Biochemist: Which surface of the target does the binder cover?

Structural biologist: The target is a Nudix hydrolase domain-containing protein, and the binder, an 84-residue miniprotein, covers its N-terminal helix and strand, a neighbouring strand and the C-terminal helices. All structures and outcomes here are computed, not measured.

Biochemist: The target sequence is MREFLKNWSPKVETPSALRQAGALPYALVDGRMAFLLVTSRRSGKWIFPKGAIEPGLTPWDSAANEALEEAGVSGAIEQTPVGSYRASIGNDGVTLVDVDLYPLLVTQQHEHWREDNQRLRHWVTLSEAKRLLADRSLGRLAAQLHARHFEAAK

The starting binder is SKLERIRKYWYSVLTKELLNKYDNSKLYVSIDDDEFGVVFNRRIDGKIYTVKTFLPKEDVAEYTDEDVKHMVNVFIKTANELFK

Predicted structure:
């Protein structure tokens, strides 16, 4: 056994107190999965739609609203997140939140939406998502959703 | 392939030892362009606890059966300690 593996351990991530909700928008076409990315308004980096959980809404309904407002899409939102990632918010980059990503099977794409003059949207394959998404955690979450469907197909 | 055999081993053993043991849990074992990824998470009181590893595919392709068995056992031990 390799020497480094004797001391190897997996990473453990425990939740933070500050939480947001986001959608992981996807479509299934001929057994292939595509993901919908949007640009961040501030930085222009590719991300998934997300935001603060709206008072009075469940986290998954809040995530569905973010997808509609930021990406102009709607569909079937799942009530269980695929996972979470840690993001920084605020201008100073010190405030950290956990973002739970809820899979959204897209059934409608609207031509006009609330933030269509502030954000781009782009349908991509998993490979493209991993290249375009600035945060590696986002690409890994897309890969997890992809593996869920790939495992079921086999 | 050797990588697919290793993925199936991780998935089979962790399904038995973790996924079937802990409620509200999910298991992902994936191979993509550059990484071999294993993610186990569990939702407790609306919060997600995660045990994960991501390894370069070229490294995993060189692991012996002993190496893989050890890593799987350490992964299981870590998850059991977290959720006991």

Each step edits the template, the best design so far, and is kept only if it improves on it. Is Y28Q+I48W worse at binding than the template?

Structural biologist: Yes, it is predicted to be worse. On the binder's first strand, Tyr28 rests against the target's Val82 and Gln144 and hydrogen-bonds to the Val82 backbone; glutamine reaches only Gln144. On the third strand, Trp48 gives up isoleucine's fit against target Pro81 and Gly83.

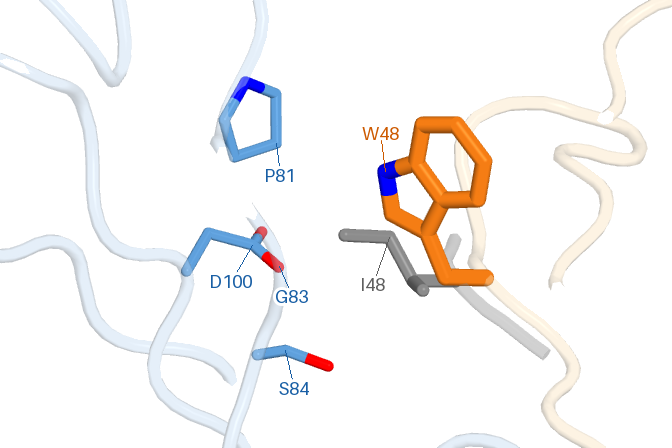
I48W near target Pro81 and Gly83, with the old side chain gray, the new one orange and target residues blue. In every panel, a dashed line is a polar contact in that particular model; the text counts only contacts that most of the models share.

Biochemist: If D32F+R43S were the only difference, would binding remain the same?

Structural biologist: No, predicted binding decreases. The binder's loop residue Asp32 trades its salt bridge to target Lys130 for a phenylalanine contact with Ala143. On the second strand, Ser43 loses arginine's contact with target Pro81.

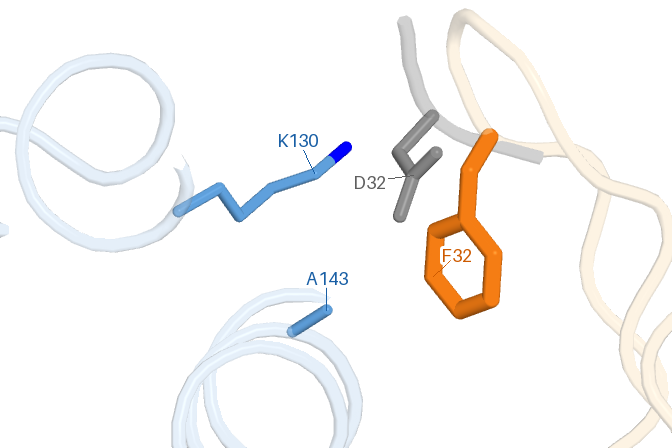
D32F with target Lys130 and Ala143.

Biochemist: Hypothetically, would R7F+Y28M+D32M make binding worse or better?

Structural biologist: Worse, by prediction. Phe7, in the binder's first helix, gains target Lys154, but Met28 has no hydroxyl for the target's Val82 backbone, and uncharged Met32 cannot pair with Lys130.

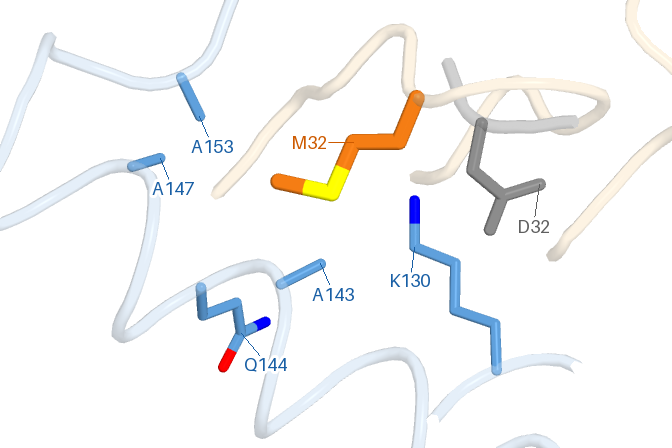
D32M with target Lys130 and Ala143.

Biochemist: Rate D32L+D33I as positive, negative or null for affinity.

Structural biologist: Strongly negative, most likely. The binder's loop loses its salt bridge to target Lys130 and its hydrogen bond to Ser127. Hydrophobic contacts with Ala143 and Lys130 seem poor substitutes.

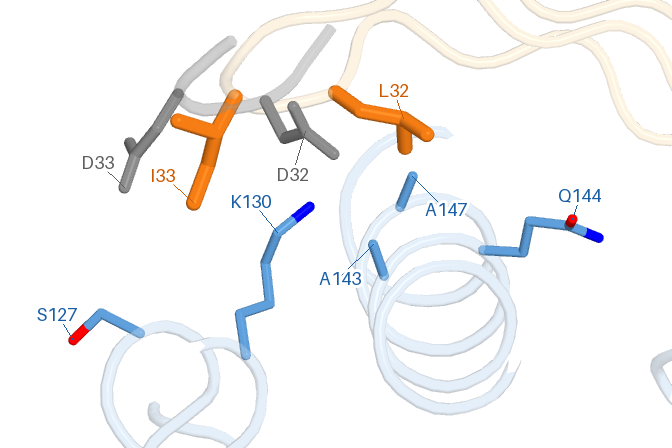
D32L+D33I with target Ser127, Lys130 and Ala143.

Biochemist: Is E35W+T50S+F54W worse than the template?

Structural biologist: Yes, far worse in the prediction. Glu35, on the binder's second strand, pairs with the target's Lys130, Arg136 and Arg140, whereas tryptophan only grazes Arg140. That is the likeliest cause, since Ser50 keeps its backbone bond to target Glu13 and Trp54 still lies against Arg140.

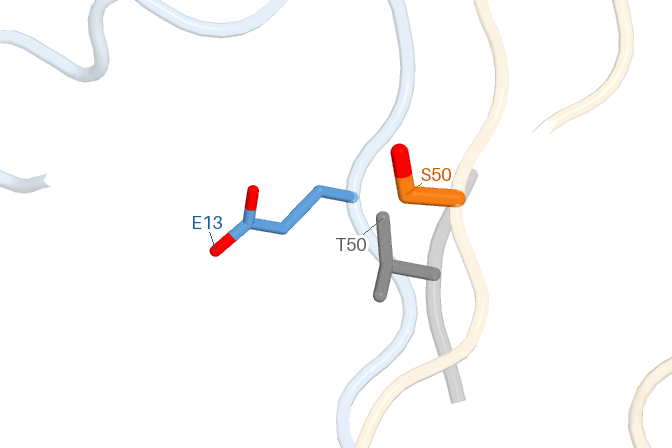
T50S with target Glu13.

Biochemist: With R7F+V39I+T50Q, would binding remain the same?

Structural biologist: No, it is expected to decrease. Binder Phe7 finds no lasting partner, Ile39 keeps valine's contact with target Gln144, and Gln50 adds a hydrogen bond to the target's Ser84 backbone. Contacts with target Val82, Ser127 and Lys130 slip elsewhere, for no obvious reason.

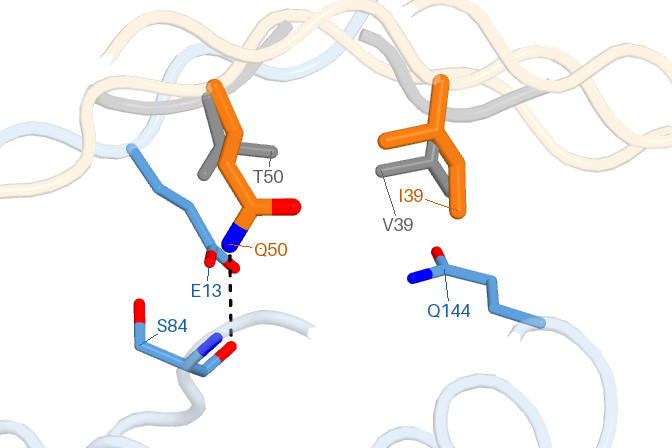
T50Q+V39I with target Glu13, Ser84 and Gln144.

Biochemist: Would R7D+Y11F+D34A make binding worse or better?

Structural biologist: Worse, as modelled. None of these binder positions holds the target firmly, before or after. Asp34 does sit near the target's Lys130 and Arg136, so its charge may help.

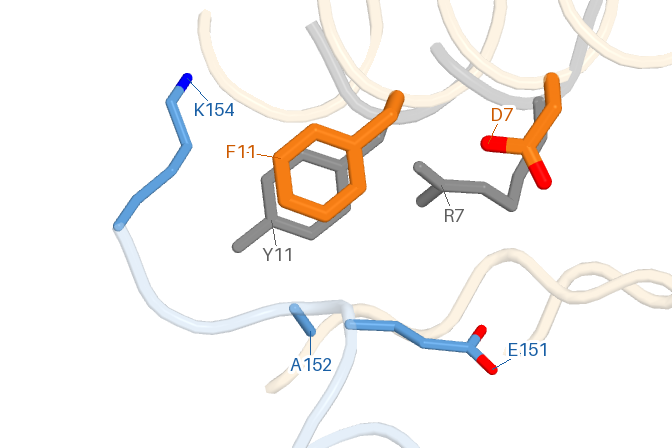
Y11F+R7D near target Glu151 and Lys154.

Biochemist: How does R43S+F54L rate for affinity?

Structural biologist: Negative, most likely. Binder Ser43 again loses target Pro81. Leu54 still meets target Arg140, though without an aromatic face to offer it, and the binder's Asp32 and Glu35 let go of Lys130.

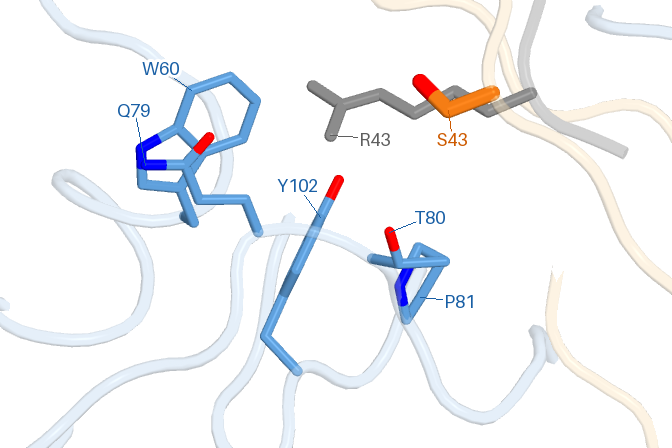
R43S near target Pro81.

Biochemist: Is W10M+K52E worse than the template?

Structural biologist: No, it is predicted to be far better, and becomes the template. Binder Trp10 only brushes target Trp8, and methionine makes no lasting contact. On the third strand, Glu52 keeps the backbone bond to target Lys11 and removes a positive charge beside it, which may help. But it also turns a salt bridge with target Glu13 into a like-charge pairing, so the contacts don't fully explain the gain.

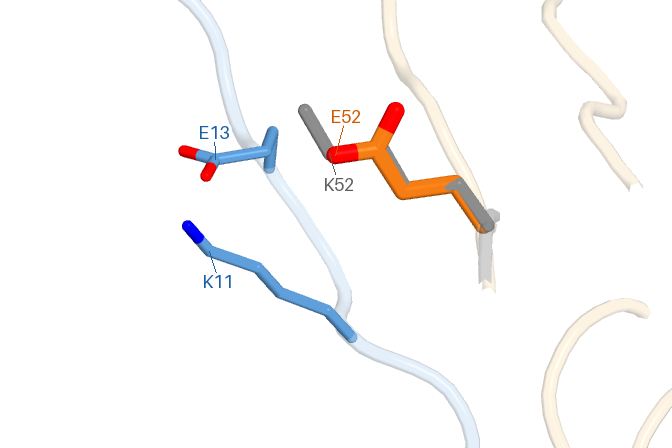
K52E with target Lys11 and Glu13.

Biochemist: With Y28E+H70Y, would binding remain the same?

Structural biologist: No, predicted binding falls sharply. Binder Glu28 loses the target's Val82 and Gln144. In the binder's third helix, Tyr70 still touches target Leu5, but lacks histidine's hydrogen bond to that backbone and its contact with Met1.

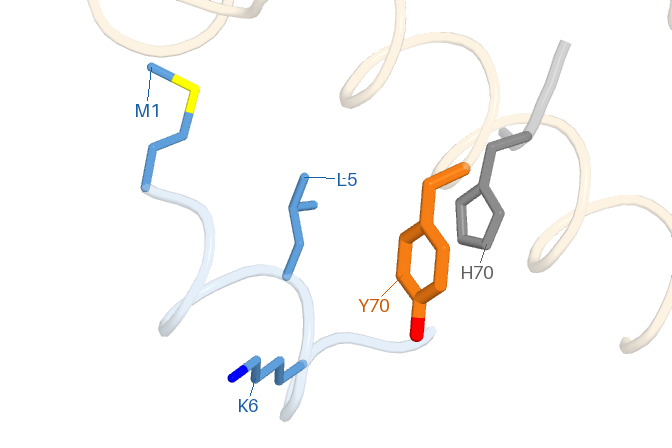
H70Y with target Met1 and Leu5.

Biochemist: Would L55W+D67W make binding worse or better?

Structural biologist: Worse, by prediction. Asp67, in the binder's third helix, holds target Arg2 by a salt bridge and a hydrogen bond to its backbone; tryptophan touches only Leu5. The binder's Glu62 and Tyr63 release Arg2 too, while Trp55 shifts from target Phe4 to Trp8.

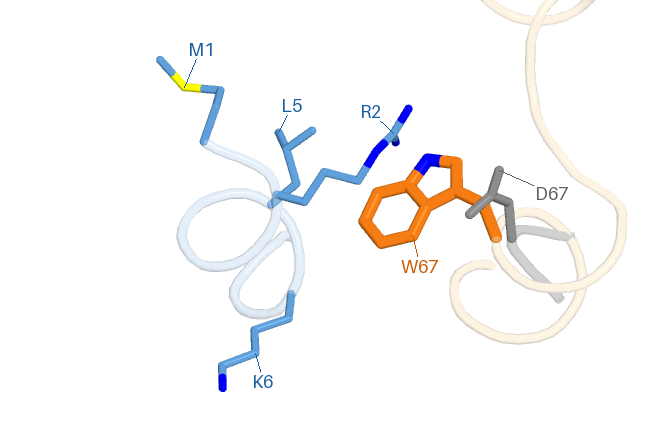
D67W with target Arg2 and Leu5.

Biochemist: Rate K47L+D67T for affinity.

Structural biologist: Negative, most likely. Leu47, on the binder's third strand, keeps target Pro15 and adds Arg19, but Thr67 scarcely reaches the target's Arg2. With small and large replacements both losing that grip, charge probably matters.

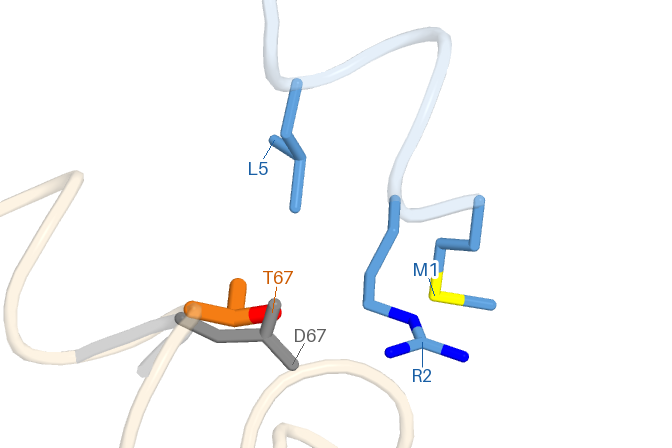
D67T with target Arg2 and Leu5.

Biochemist: Is E35P+E52D+D67M worse than the template?

Structural biologist: Yes, far worse as computed. Binder Pro35 forfeits the salt bridges to the target's basic patch, and proline suits strands poorly. Met67 lies against target Arg2, Phe4 and Leu5 without pairing charges. Asp52's new salt bridge to target Arg140 does not rescue the design.

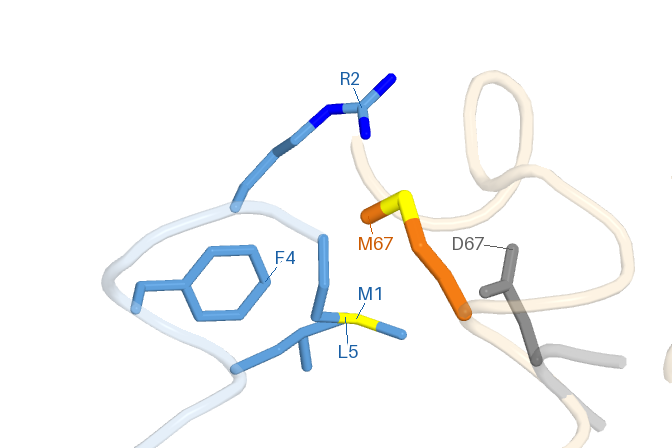
D67M with target Arg2, Phe4 and Leu5.

Biochemist: With E35I+F54L+E66L, would binding remain the same?

Structural biologist: No, it is expected to drop steeply. Binder Ile35 merely skims target Arg136, Leu54 stays on Arg140, and Leu66 loses the target's Met1. Removing Glu35's charge is again the main suspect, though never tested alone.

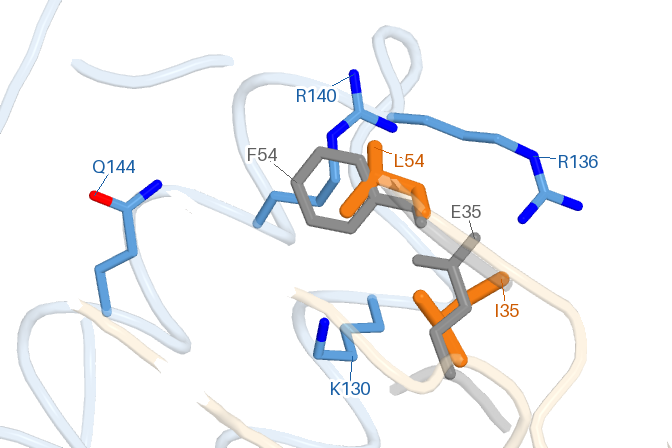
E35I+F54L with target Lys130, Arg136 and Arg140.

Biochemist: Would Y28A+D34L make binding worse or better?

Structural biologist: Far worse, as modelled. Binder Ala28 is too short for the target's Val82 and Gln144, and Asn41 loses its bond to the Val82 backbone too. Leu34 gives up the salt bridges that aspartate makes with target Lys130 and Arg136 in this template.

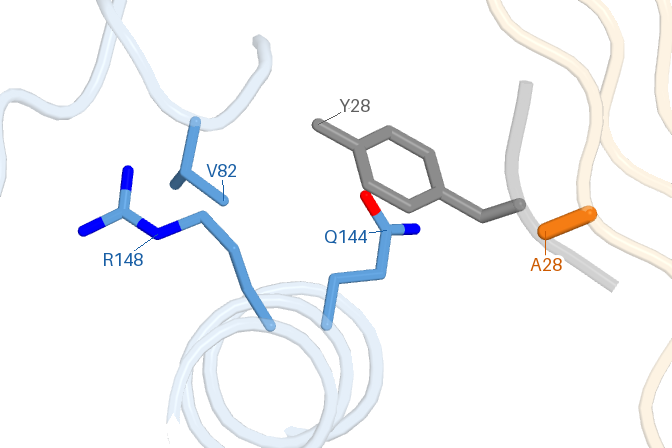
Y28A with target Val82 and Gln144.

Biochemist: How does K26F+V39I+D67L rate?

Structural biologist: Strongly negative, most likely. Binder Phe26 moves from target Thr80 to Gln144, which Ile39 still touches, and may crowd neighbouring Tyr28, which comes off Val82. Leu67 keeps only the target's Leu5, losing Arg2.

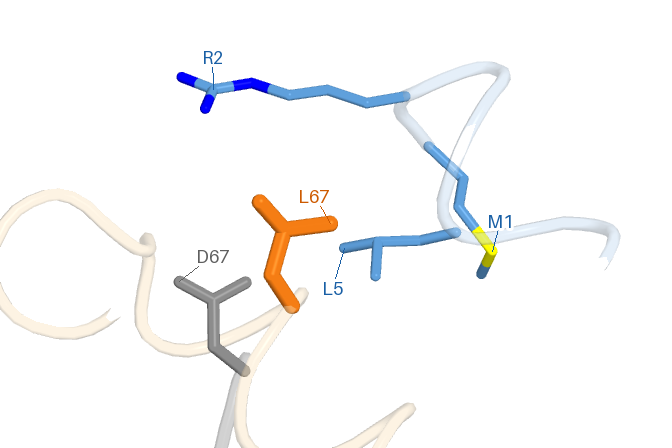
D67L with target Arg2 and Leu5.

Biochemist: Is F54Q+M71W worse than the template?

Structural biologist: Yes, it is predicted to be far worse. In the template, Phe54 lies against target Arg140 and Met71 against target Trp8. The variant cannot be placed reliably, so there are no new contacts to interpret.

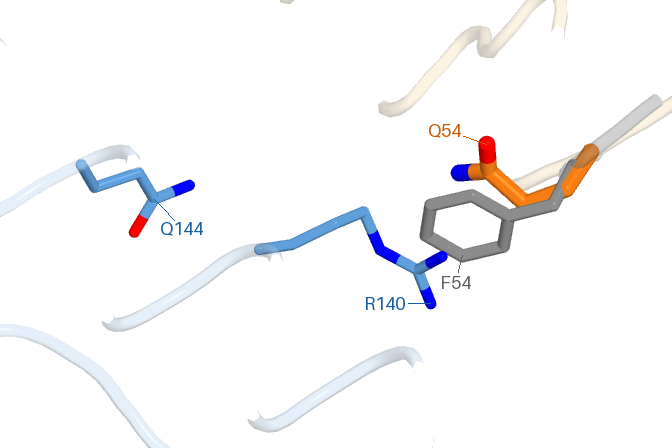
F54Q near target Arg140 and Gln144.

Biochemist: With K26I+S30F+V51A, would binding remain the same?

Structural biologist: No, predicted binding increases, and this becomes the template. On the binder's first strand, Ser30 hardly reaches the target, while phenylalanine settles onto its Ala143, Gln144 and Ala147. Covering those small alanines plausibly explains the gain, since Ile26 loosens from target Thr80 and Ala51 leaves Pro10, but no edit is isolated.

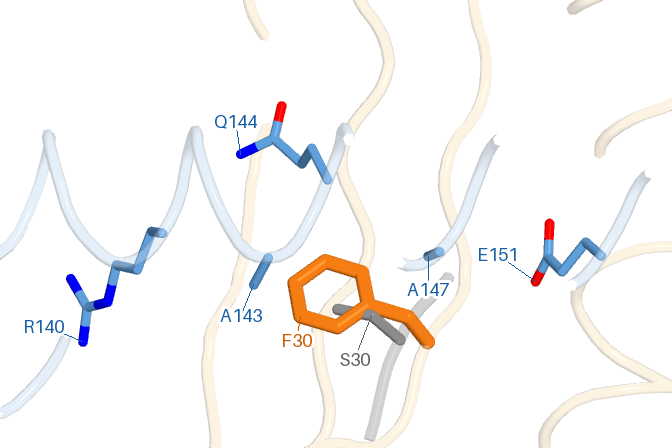
S30F with target Ala143, Gln144 and Ala147.

Biochemist: Would V39F+K47E+L55R make binding worse or better?

Structural biologist: Far worse, by prediction. Binder Phe39 loses target Gln144, and Phe30 leaves both alanines, perhaps through crowding. Glu47 keeps target Pro15 but loses Arg19, and Arg55 puts a charge against the target's hydrophobic Phe4.

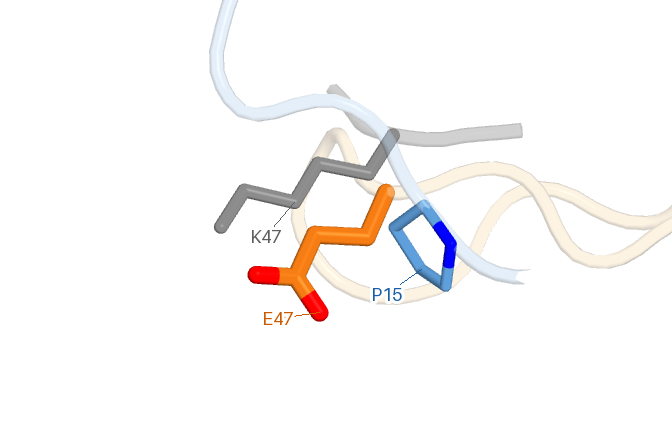
K47E with target Pro15, the old binder laid onto the new pose.

Biochemist: Which design is best overall?

Structural biologist: The one carrying W10M+K52E and K26I+S30F+V51A, predicted to bind far better than the start: SKLERIRKYMYSVLTKELLNKYDNSILYVFIDDDEFGVVFNRRIDGKIYTAETFLPKEDVAEYTDEDVKHMVNVFIKTANELFK

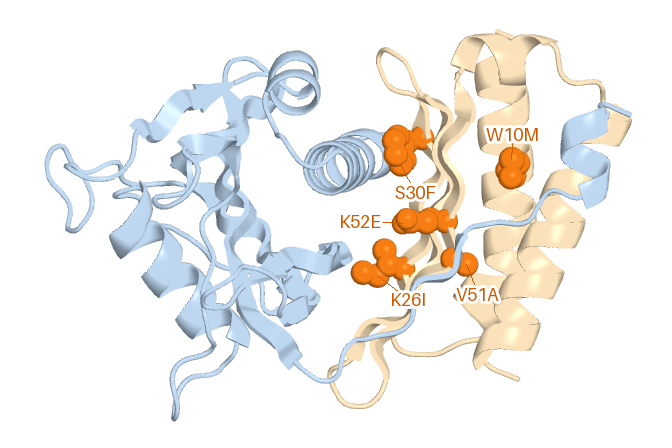
The final complex, with the target pale blue, the binder pale orange and changed side chains as orange spheres.

Biochemist: So what does this target want from a binder?

Structural biologist: Edits always come in groups here, so each preference is an inference. The predictions favor acidic binder residues at 32 to 35, especially Glu35, facing the target's Lys130, Arg136 and Arg140, and Asp67 facing its Arg2. They favor the binder's Tyr28 on target Val82 and Gln144, Phe30 over Ala143 and Ala147, a compact Val39 nearby, and Phe54 against Arg140.

The binder's third strand pairs by backbone with target Lys11 and Glu13, with glutamate apparently preferred to lysine at 52. Its third helix covers the target's Leu5, Trp8 and Pro10 with His70, Met71, Val74 and Phe75. The predictions argue against replacing the interface acids with hydrophobic residues, removing Tyr28's ring and hydroxyl, or enlarging side chains that already fit.